Student: What surface does this minibinder cover? The target is a bacterial death-on-curing family toxin from a type II toxin-antitoxin system.

Target: MSTEHDECFHLTMEIVLEIHAAAIAGFGGSDGLRERALLESAIAAPQATFGGESVYVDVPEMAAAYLFYLCRNHPFIDGNKRAALGACLVFLRLNGIEPAPDGPDWEQLTLDVAASKLDRDATTERLRTLLPGAKPRKTKARAKTNR

Starting binder: ERERERERERERRAYIPFLIDLAARLLSLAERTGNEVVYLAFKAVAEMARDAIKAFADGSGEAPSFPHLKN

This is the structural model for those sequences.
């Protein structure tokens, strides 16, 4: 069967495991899954459909779901934040979207998700501000969080 | 503040090697499995690495820093 049915390419378990392994190798921490079912659920949730249609409106919302569910399900011993951010960025690029070069903003988004400060919709809203074509104008909502 | 800047600088230096390592891992996986999506992910990550190297050399942006995590 053709895999080009909906034009969206999703991450596989094996891709996410390689992202995590590279993150552990590059940034440290203990390798290992805490619970496989939590990882399976986190990868499945961005791919959810209802009535044969994705429950997500676009690629950015799916990317936010990868970030959100990998962070919140916490499937690995270590490297959950890094794997979640890595999966999100790889998913965006796999589907033709280049993230903006705002590294501190991506870090802060990830930290806020992991600390349960953002629900899924808020995670999506923040992620959209980090993509090409986001409004470049100053807003009160974008005040620096640190000097 | 200088401690935070040193940490961010160290993570910037680790990001490009991370992407290169990941690209190699995904290429190996694609070769072992024959999976087209894995091969596409390899290509995407290779492009990310190329872009990160260019941005670093040009000083035109900061690579994402990965949050340090204790658990």
């Amino acid at each position: 069967m053709s895999t080009e049915h909906d034009e969206c390419f999703h991450l596989t378990m094996e891709i996410v495991l390689e992202i995590h392994a590279a993150a552990i190798a590059g940034f440290g921490g203990s390798d290992g899954l805490r619970e496989r079912a939590l990882l399976e659920s986190a990868i499945a949730a961005p791919q959810a459909t209802f009535g044969g249609e994705s429950v997500y409106v676009d690629v950015p919302e799916m990317a936010a779901a990868y970030l959100f569910y990998l962070c919140r399900n916490h499937p690995f011993i270590d490297g959950n934040k890094r794997a979640a951010l890595g999966a999100c960025l790889v998913f965006l690029r796999l589907n033709g979207i280049e993230p903006a070069p705002d590294g501190p903003d991506w870090e802060q988004l990830t930290l806020d998700v992991a600390a349960s400060k953002l629900d899924r919709d808020a995670t999506t809203e923040r992620l959209r501000t980090l993509l090409p074509g986001a409004k470049p104008r100053k807003t009160k909502a974008r005040a620096k969080t640190n000097r | 503040e200088r401690e935070r800047e040193r940490e961010r600088e160290r993570e910037r230096r680790a990001y490009i090697p991370f992407l290169i390592d990941l690209a190699a891992r995904l290429l190996s996986l694609a070769e072992r499995t024959g999976n087209e999506v894995v091969y596409l992910a390899f290509k995407a990550v290779a492009e990310m690495a190329r872009d990160a190297i260019k941005a670093f050399a040009d000083g035109s942006g900061e690579a994402p820093s990965f949050p340090h995590l204790k658990n």

Tutor: Its two helices lie across a largely hydrophobic patch including the target's I15, I19, A22, F27 and V90, edged by charged E18 and R93. Its tail loop runs past the target's R82, L85 and E107. All structures and outcomes here come from prediction, with nothing measured experimentally. Each design is compared with its parent, the best so far.

Student: What do the binder changes A14→L, P17→G and L40→R do?

Tutor: The design is predicted to bind more tightly and becomes the parent. In the first helix, L14 only grazes the target's F27, where alanine packed, and position 17 has no lasting contact either way. In the second, R40 rests on the target's F9 as leucine did. These contacts leave the gain unexplained.

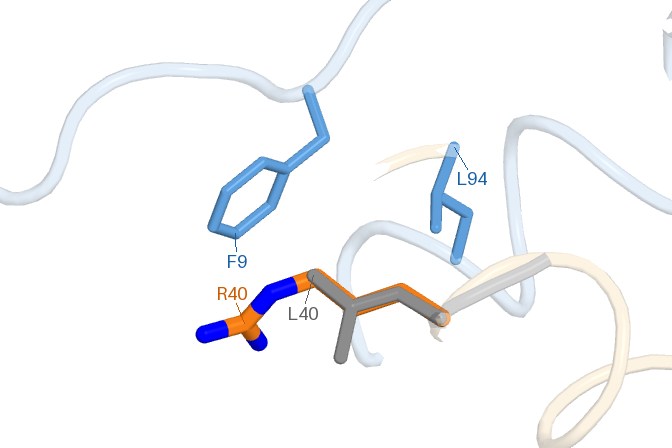
L40→R beside the target's F9 and L94, with the old side chain gray, the new orange and target residues blue. These views use one predicted model apiece and draw its polar contacts as dashes; the text goes by what most predictions agree on, which may be fewer bonds.

Student: And D21→N, V45→P and K70→A?

Tutor: A large predicted loss. The binder shifts, and position 45 moves from the target's V90 to R93. N21 settles against the target's A22, while A70 loses a backbone hydrogen bond to its K81. Proline disrupts helices, so placing it within the second helix is a plausible cause.

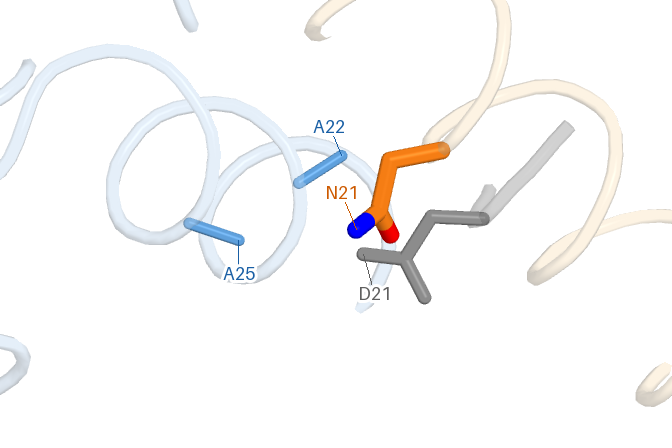
D21→N beside the target's A22 and A25.

Student: What about L22→M, V37→R and A63→R?

Tutor: The modelled interface deteriorates sharply. L22 sat against the target's E18, I19 and A22; in a shifted pose, methionine meets I19, G86 and V90. R37 adds a hydrogen bond to the target's L94 backbone, and R63 finds no partner. The binder's R25 loses its salt bridge, so the longer side chains may be unseating the helices.

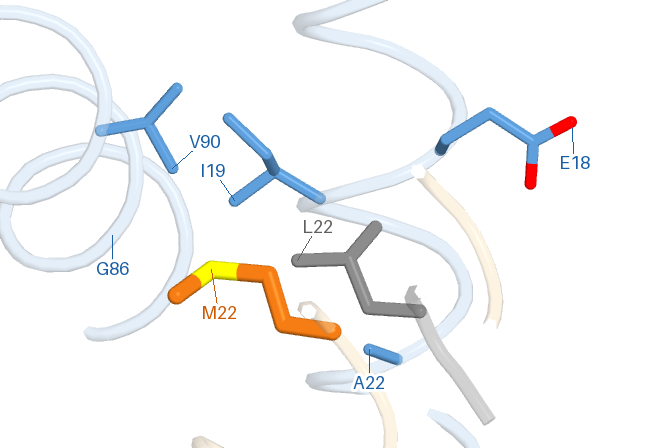
L22→M with the target's E18, I19, A22, G86 and V90.

Student: Suppose we take L22→W, L26→K and A63→D?

Tutor: That is expected to hurt badly, and the binder cannot be placed reliably. The parent's L22 and L26 cover the target's I19 and I15. A bulky ring and a charge probably suit that hydrophobic surface poorly.

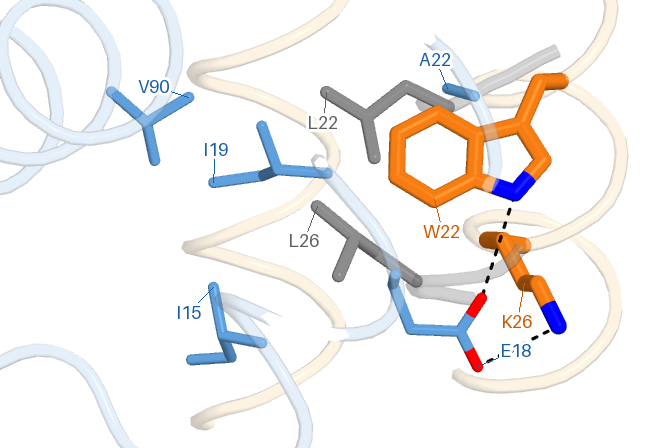
L22→W and L26→K with the target's I15, E18, I19, A22 and V90.

Student: How do Y15→N, V37→A and A41→V fare?

Tutor: Predicted binding is about unchanged, so the parent stays. Position 15 leaves the target's D102 and position 37 leaves its F9, while the larger V41 fills in against its I15 and L94. Those losses and gains may cancel.

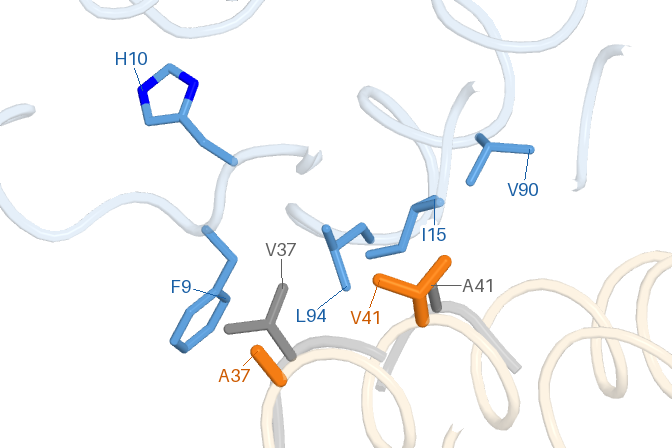
A41→V and V37→A with the target's F9, H10, I15, V90 and L94.

Student: And L22→M, E47→A and L69→E?

Tutor: This design is predicted to bind more weakly. M22 keeps only the target's I19, and A47 cannot form the salt bridge to its R93. In the tail, E69 trades packing on the target's L85, E107, T110 and L111 for a salt bridge with K81. Both designs containing M22 lose ground, though neither isolates it.

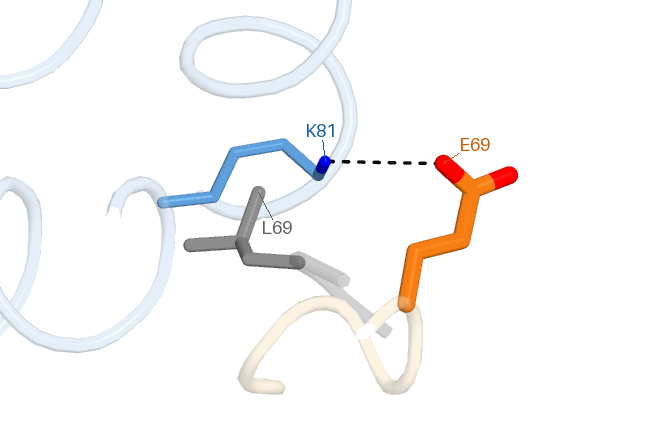
L69→E beside the target's K81, with the old binder laid onto the new pose.

Student: What happens with F18→Y, S65→A and K70→L?

Tutor: They are predicted to be harmless, without a gain. Y18 keeps the ring against the target's A22, A23 and F27, and its hydroxyl bonds to the I19 backbone. A65 loses serine's side-chain bond to the target's D102. Both A65 and L70 keep their backbone hydrogen bonds, which need no particular side chain.

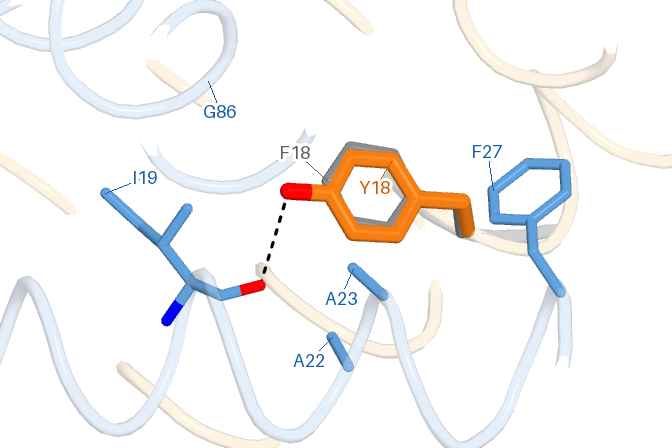
F18→Y with the target's I19, A22, A23, F27 and G86.

Student: How about E47→M, D51→S and K70→N?

Tutor: The modelled interface holds level. Both salt bridges to the target's R93 disappear, as does D51's unfavorable closeness to its E98, while N70 adds a hydrogen bond to its R82. Those bridges appear dispensable, at least in this combination.

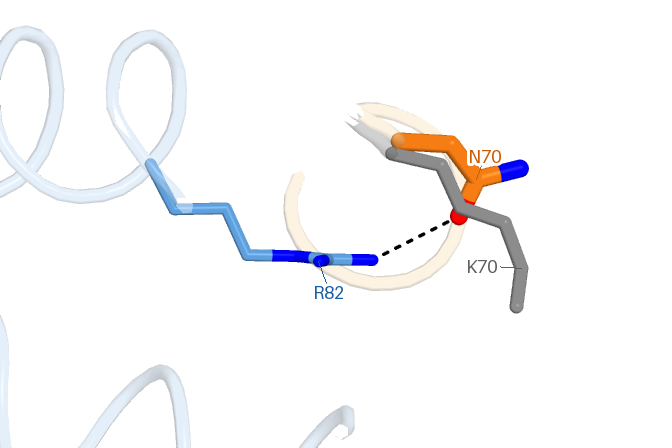
K70→N beside the target's R82.

Student: And F18→S, L26→A and V37→T?

Tutor: Predicted binding is far weaker, with no trustworthy placement. Serine and alanine remove much of the bulk that covered the target's F27 and I15. Since the binder's position 37 tolerated alanine earlier, shrinking F18 and L26 seems the likelier cause.

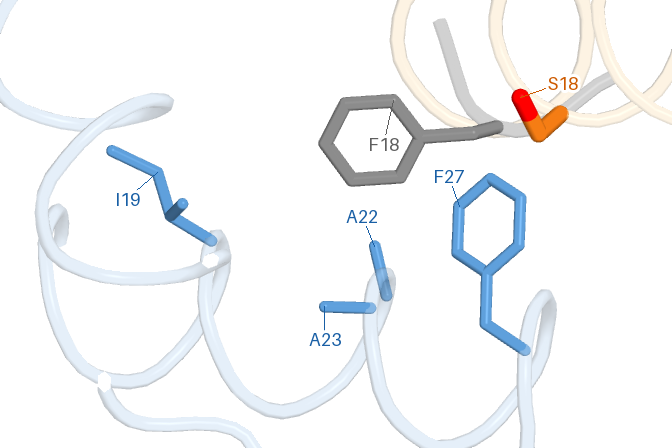
F18→S, laid onto the parent's pose, with the target's I19, A22, A23 and F27.

Student: What of D21→N, R32→K and E62→K?

Tutor: They are expected neither to help nor to hurt. K32 drops arginine's salt bridge to the target's E18, and K62 still leans on its P104 despite the reversed charge. N21 just brushes the target, as aspartate did, which makes it an unlikely cause of the earlier loss.

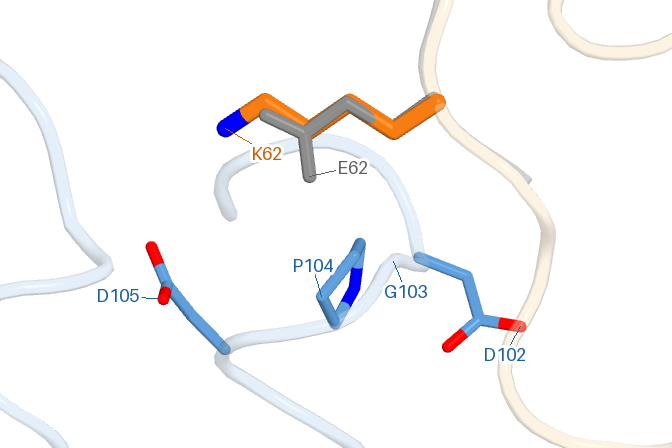
E62→K with the target's D102, G103, P104 and D105.

Student: Then A57→E, S60→T and S65→A?

Tutor: There is no clear predicted gain or loss. Positions 57 and 60 stay out of lasting contact. A65 gives up hydrogen bonding to the target's D102 and nestles against W106 as well as E107, perhaps an even exchange.

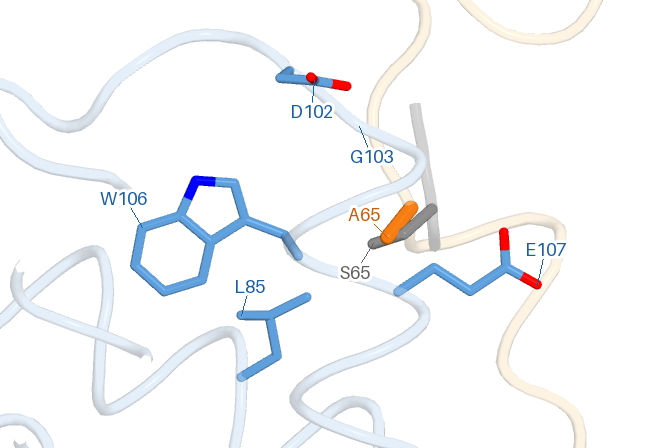
S65→A with the target's L85, D102, G103, W106 and E107.

Student: What if S65→A comes with P67→A and K70→L?

Tutor: The modelled interface is about as good as the parent's. A67 loosens proline's contacts with the target's F27 and R82, while A65 and L70 retain backbone bonds to its D102 and K81. The tail seems able to do without this proline.

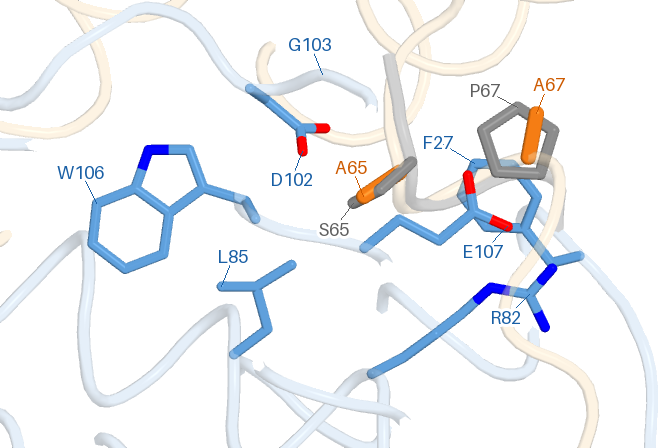
S65→A and P67→A with the target's F27, R82, L85, D102, G103, W106 and E107.

Student: And S65→V, H68→N and L69→D?

Tutor: Together they are predicted to be harmless, though no improvement. V65 makes backbone bonds with the target's G103 and E107, and N68 trades packing on E107 for a backbone bond to R82. D69 swaps leucine's packing for a salt bridge to the target's K81, so an acid here cannot by itself explain the earlier loss with E69.

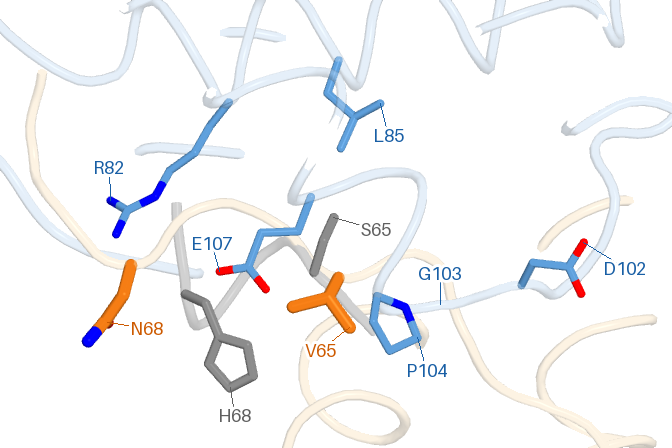
S65→V and H68→N with the target's R82, L85, D102, G103, P104 and E107.

Student: How do R25→M, M48→G and H68→K turn out?

Tutor: They are predicted to be very harmful. M25 keeps arginine's packing but loses its salt bridge to the target's E18. G48 gives up packing on the target's V90 and R93, and glycine also destabilizes helices. K68 makes a backbone bond to the target's E107. Either helix change could be responsible.

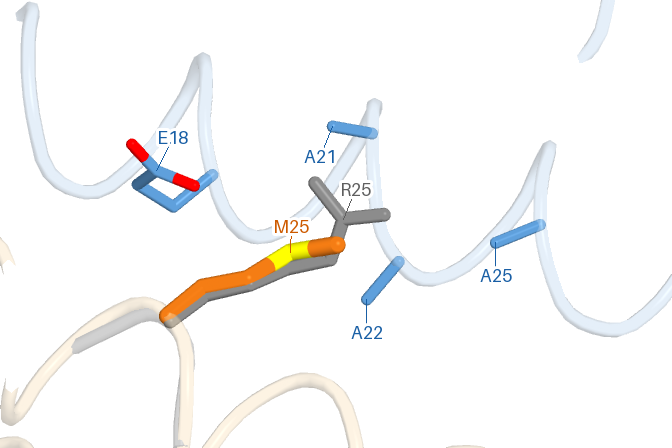
R25→M with the target's E18, A21, A22 and A25.

Student: What about R25→V, V38→F and K70→Q?

Tutor: The modelled interface deteriorates. V25 loses the E18 salt bridge and no longer reaches the target's A21 and A22. The bulkier F38 meets the target's E14 and I15, possibly displacing the binder's L26, which loses its packing. Q70 keeps its backbone bond.

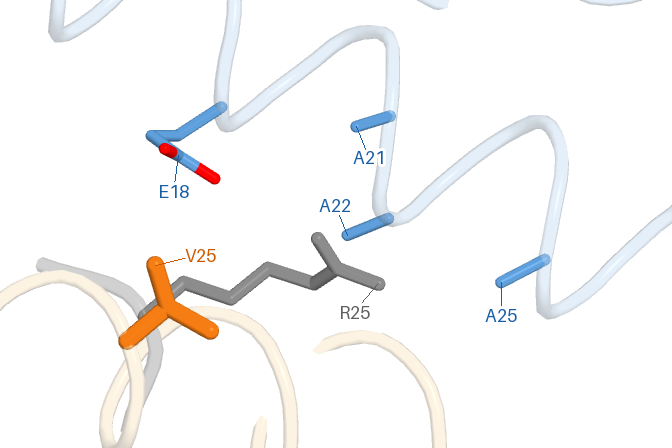
R25→V with the target's E18, A21, A22 and A25.

Student: And F18→V, F66→Y and L69→M?

Tutor: A predicted loss. V18 no longer covers the target's A23. Y66 bonds to the target's I19 backbone but gives up F27 packing and a backbone bond to R82, while M69 keeps much of leucine's packing. Altering both phenylalanines around the target's F27 may spoil the fit.

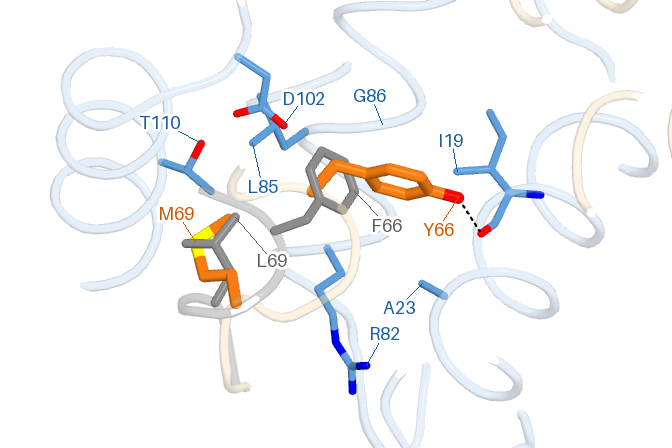
F66→Y and L69→M with the target's I19, A23, R82, L85, G86, D102 and T110.

Student: What do A57→E, P64→S and S65→A do?

Tutor: They are expected to help, and this design becomes the parent. P64 only skimmed the target, whereas S64 hydrogen-bonds to its D102, and the binder's F66 now reaches its L89. E57 has no partner, and A65 keeps a backbone bond to D102. A57→E and S65→A gave no gain alongside S60→T, which points toward S64 without strictly isolating it.

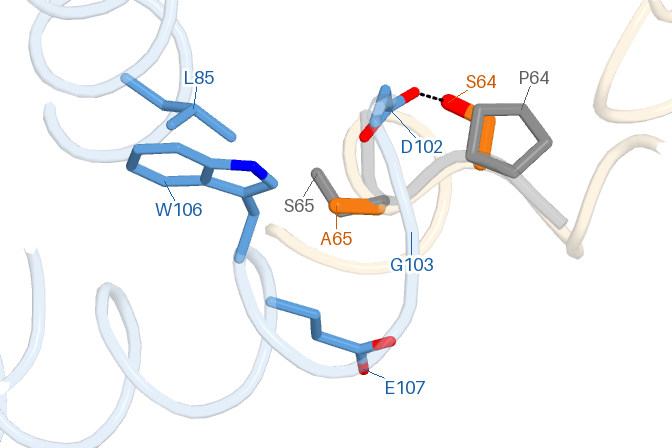
S65→A and P64→S with the target's L85, D102, G103, W106 and E107.

Student: And R50→E, A63→E and P67→A?

Tutor: Predicted binding stays much the same, so they are not kept. Positions 50 and 63 make little or no contact before or after. A67 loses packing on the target's F27 but keeps the backbone bond to R82, again suggesting that proline is optional.

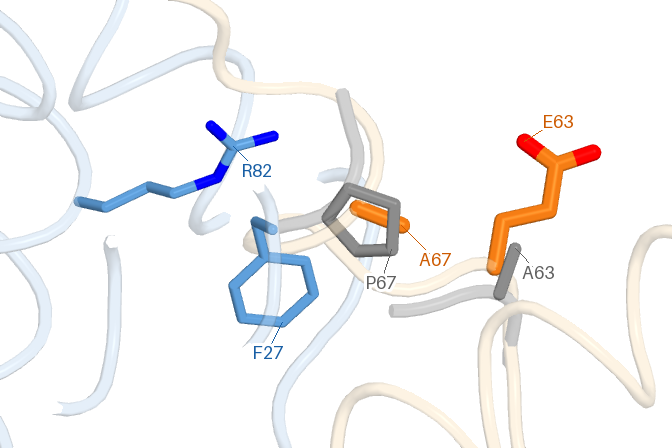
P67→A and A63→E with the target's F27 and R82.

Student: Which design is best overall?

Tutor: The one carrying A14→L, P17→G, L40→R, A57→E, P64→S and S65→A. It is predicted to bind more tightly than the start, with a confidently modelled interface.

Its sequence: ERERERERERERRLYIGFLIDLAARLLSLAERTGNEVVYRAFKAVAEMARDAIKAFEDGSGEASAFPHLKN

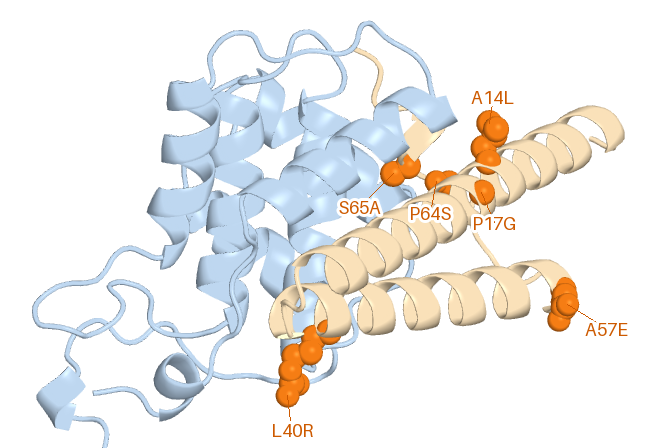
The whole final complex, with the target pale blue, the binder pale orange and side chains that differ from the start as orange spheres.

Student: So what does this target want from a binder?

Tutor: The predictions favor a hydrophobic first-helix face: an aromatic ring at 18 against the target's A23 and F27, and leucines at 22 and 26 over its I19 and I15, with R25 pairing with its E18. On the second helix, they favor V45 and M48 against the target's V90. In the tail, they favor F66 among the target's F27, L85 and L89, backbone bonds to its K81, R82 and D102, and probably serine at 64.

The binder's acids facing R93 and many tail side chains look flexible. Avoid shrinking or charging the hydrophobic face, enlarging position 22, or putting proline or glycine where the second helix meets the target. Because changes came in groups, each of these preferences remains an inference.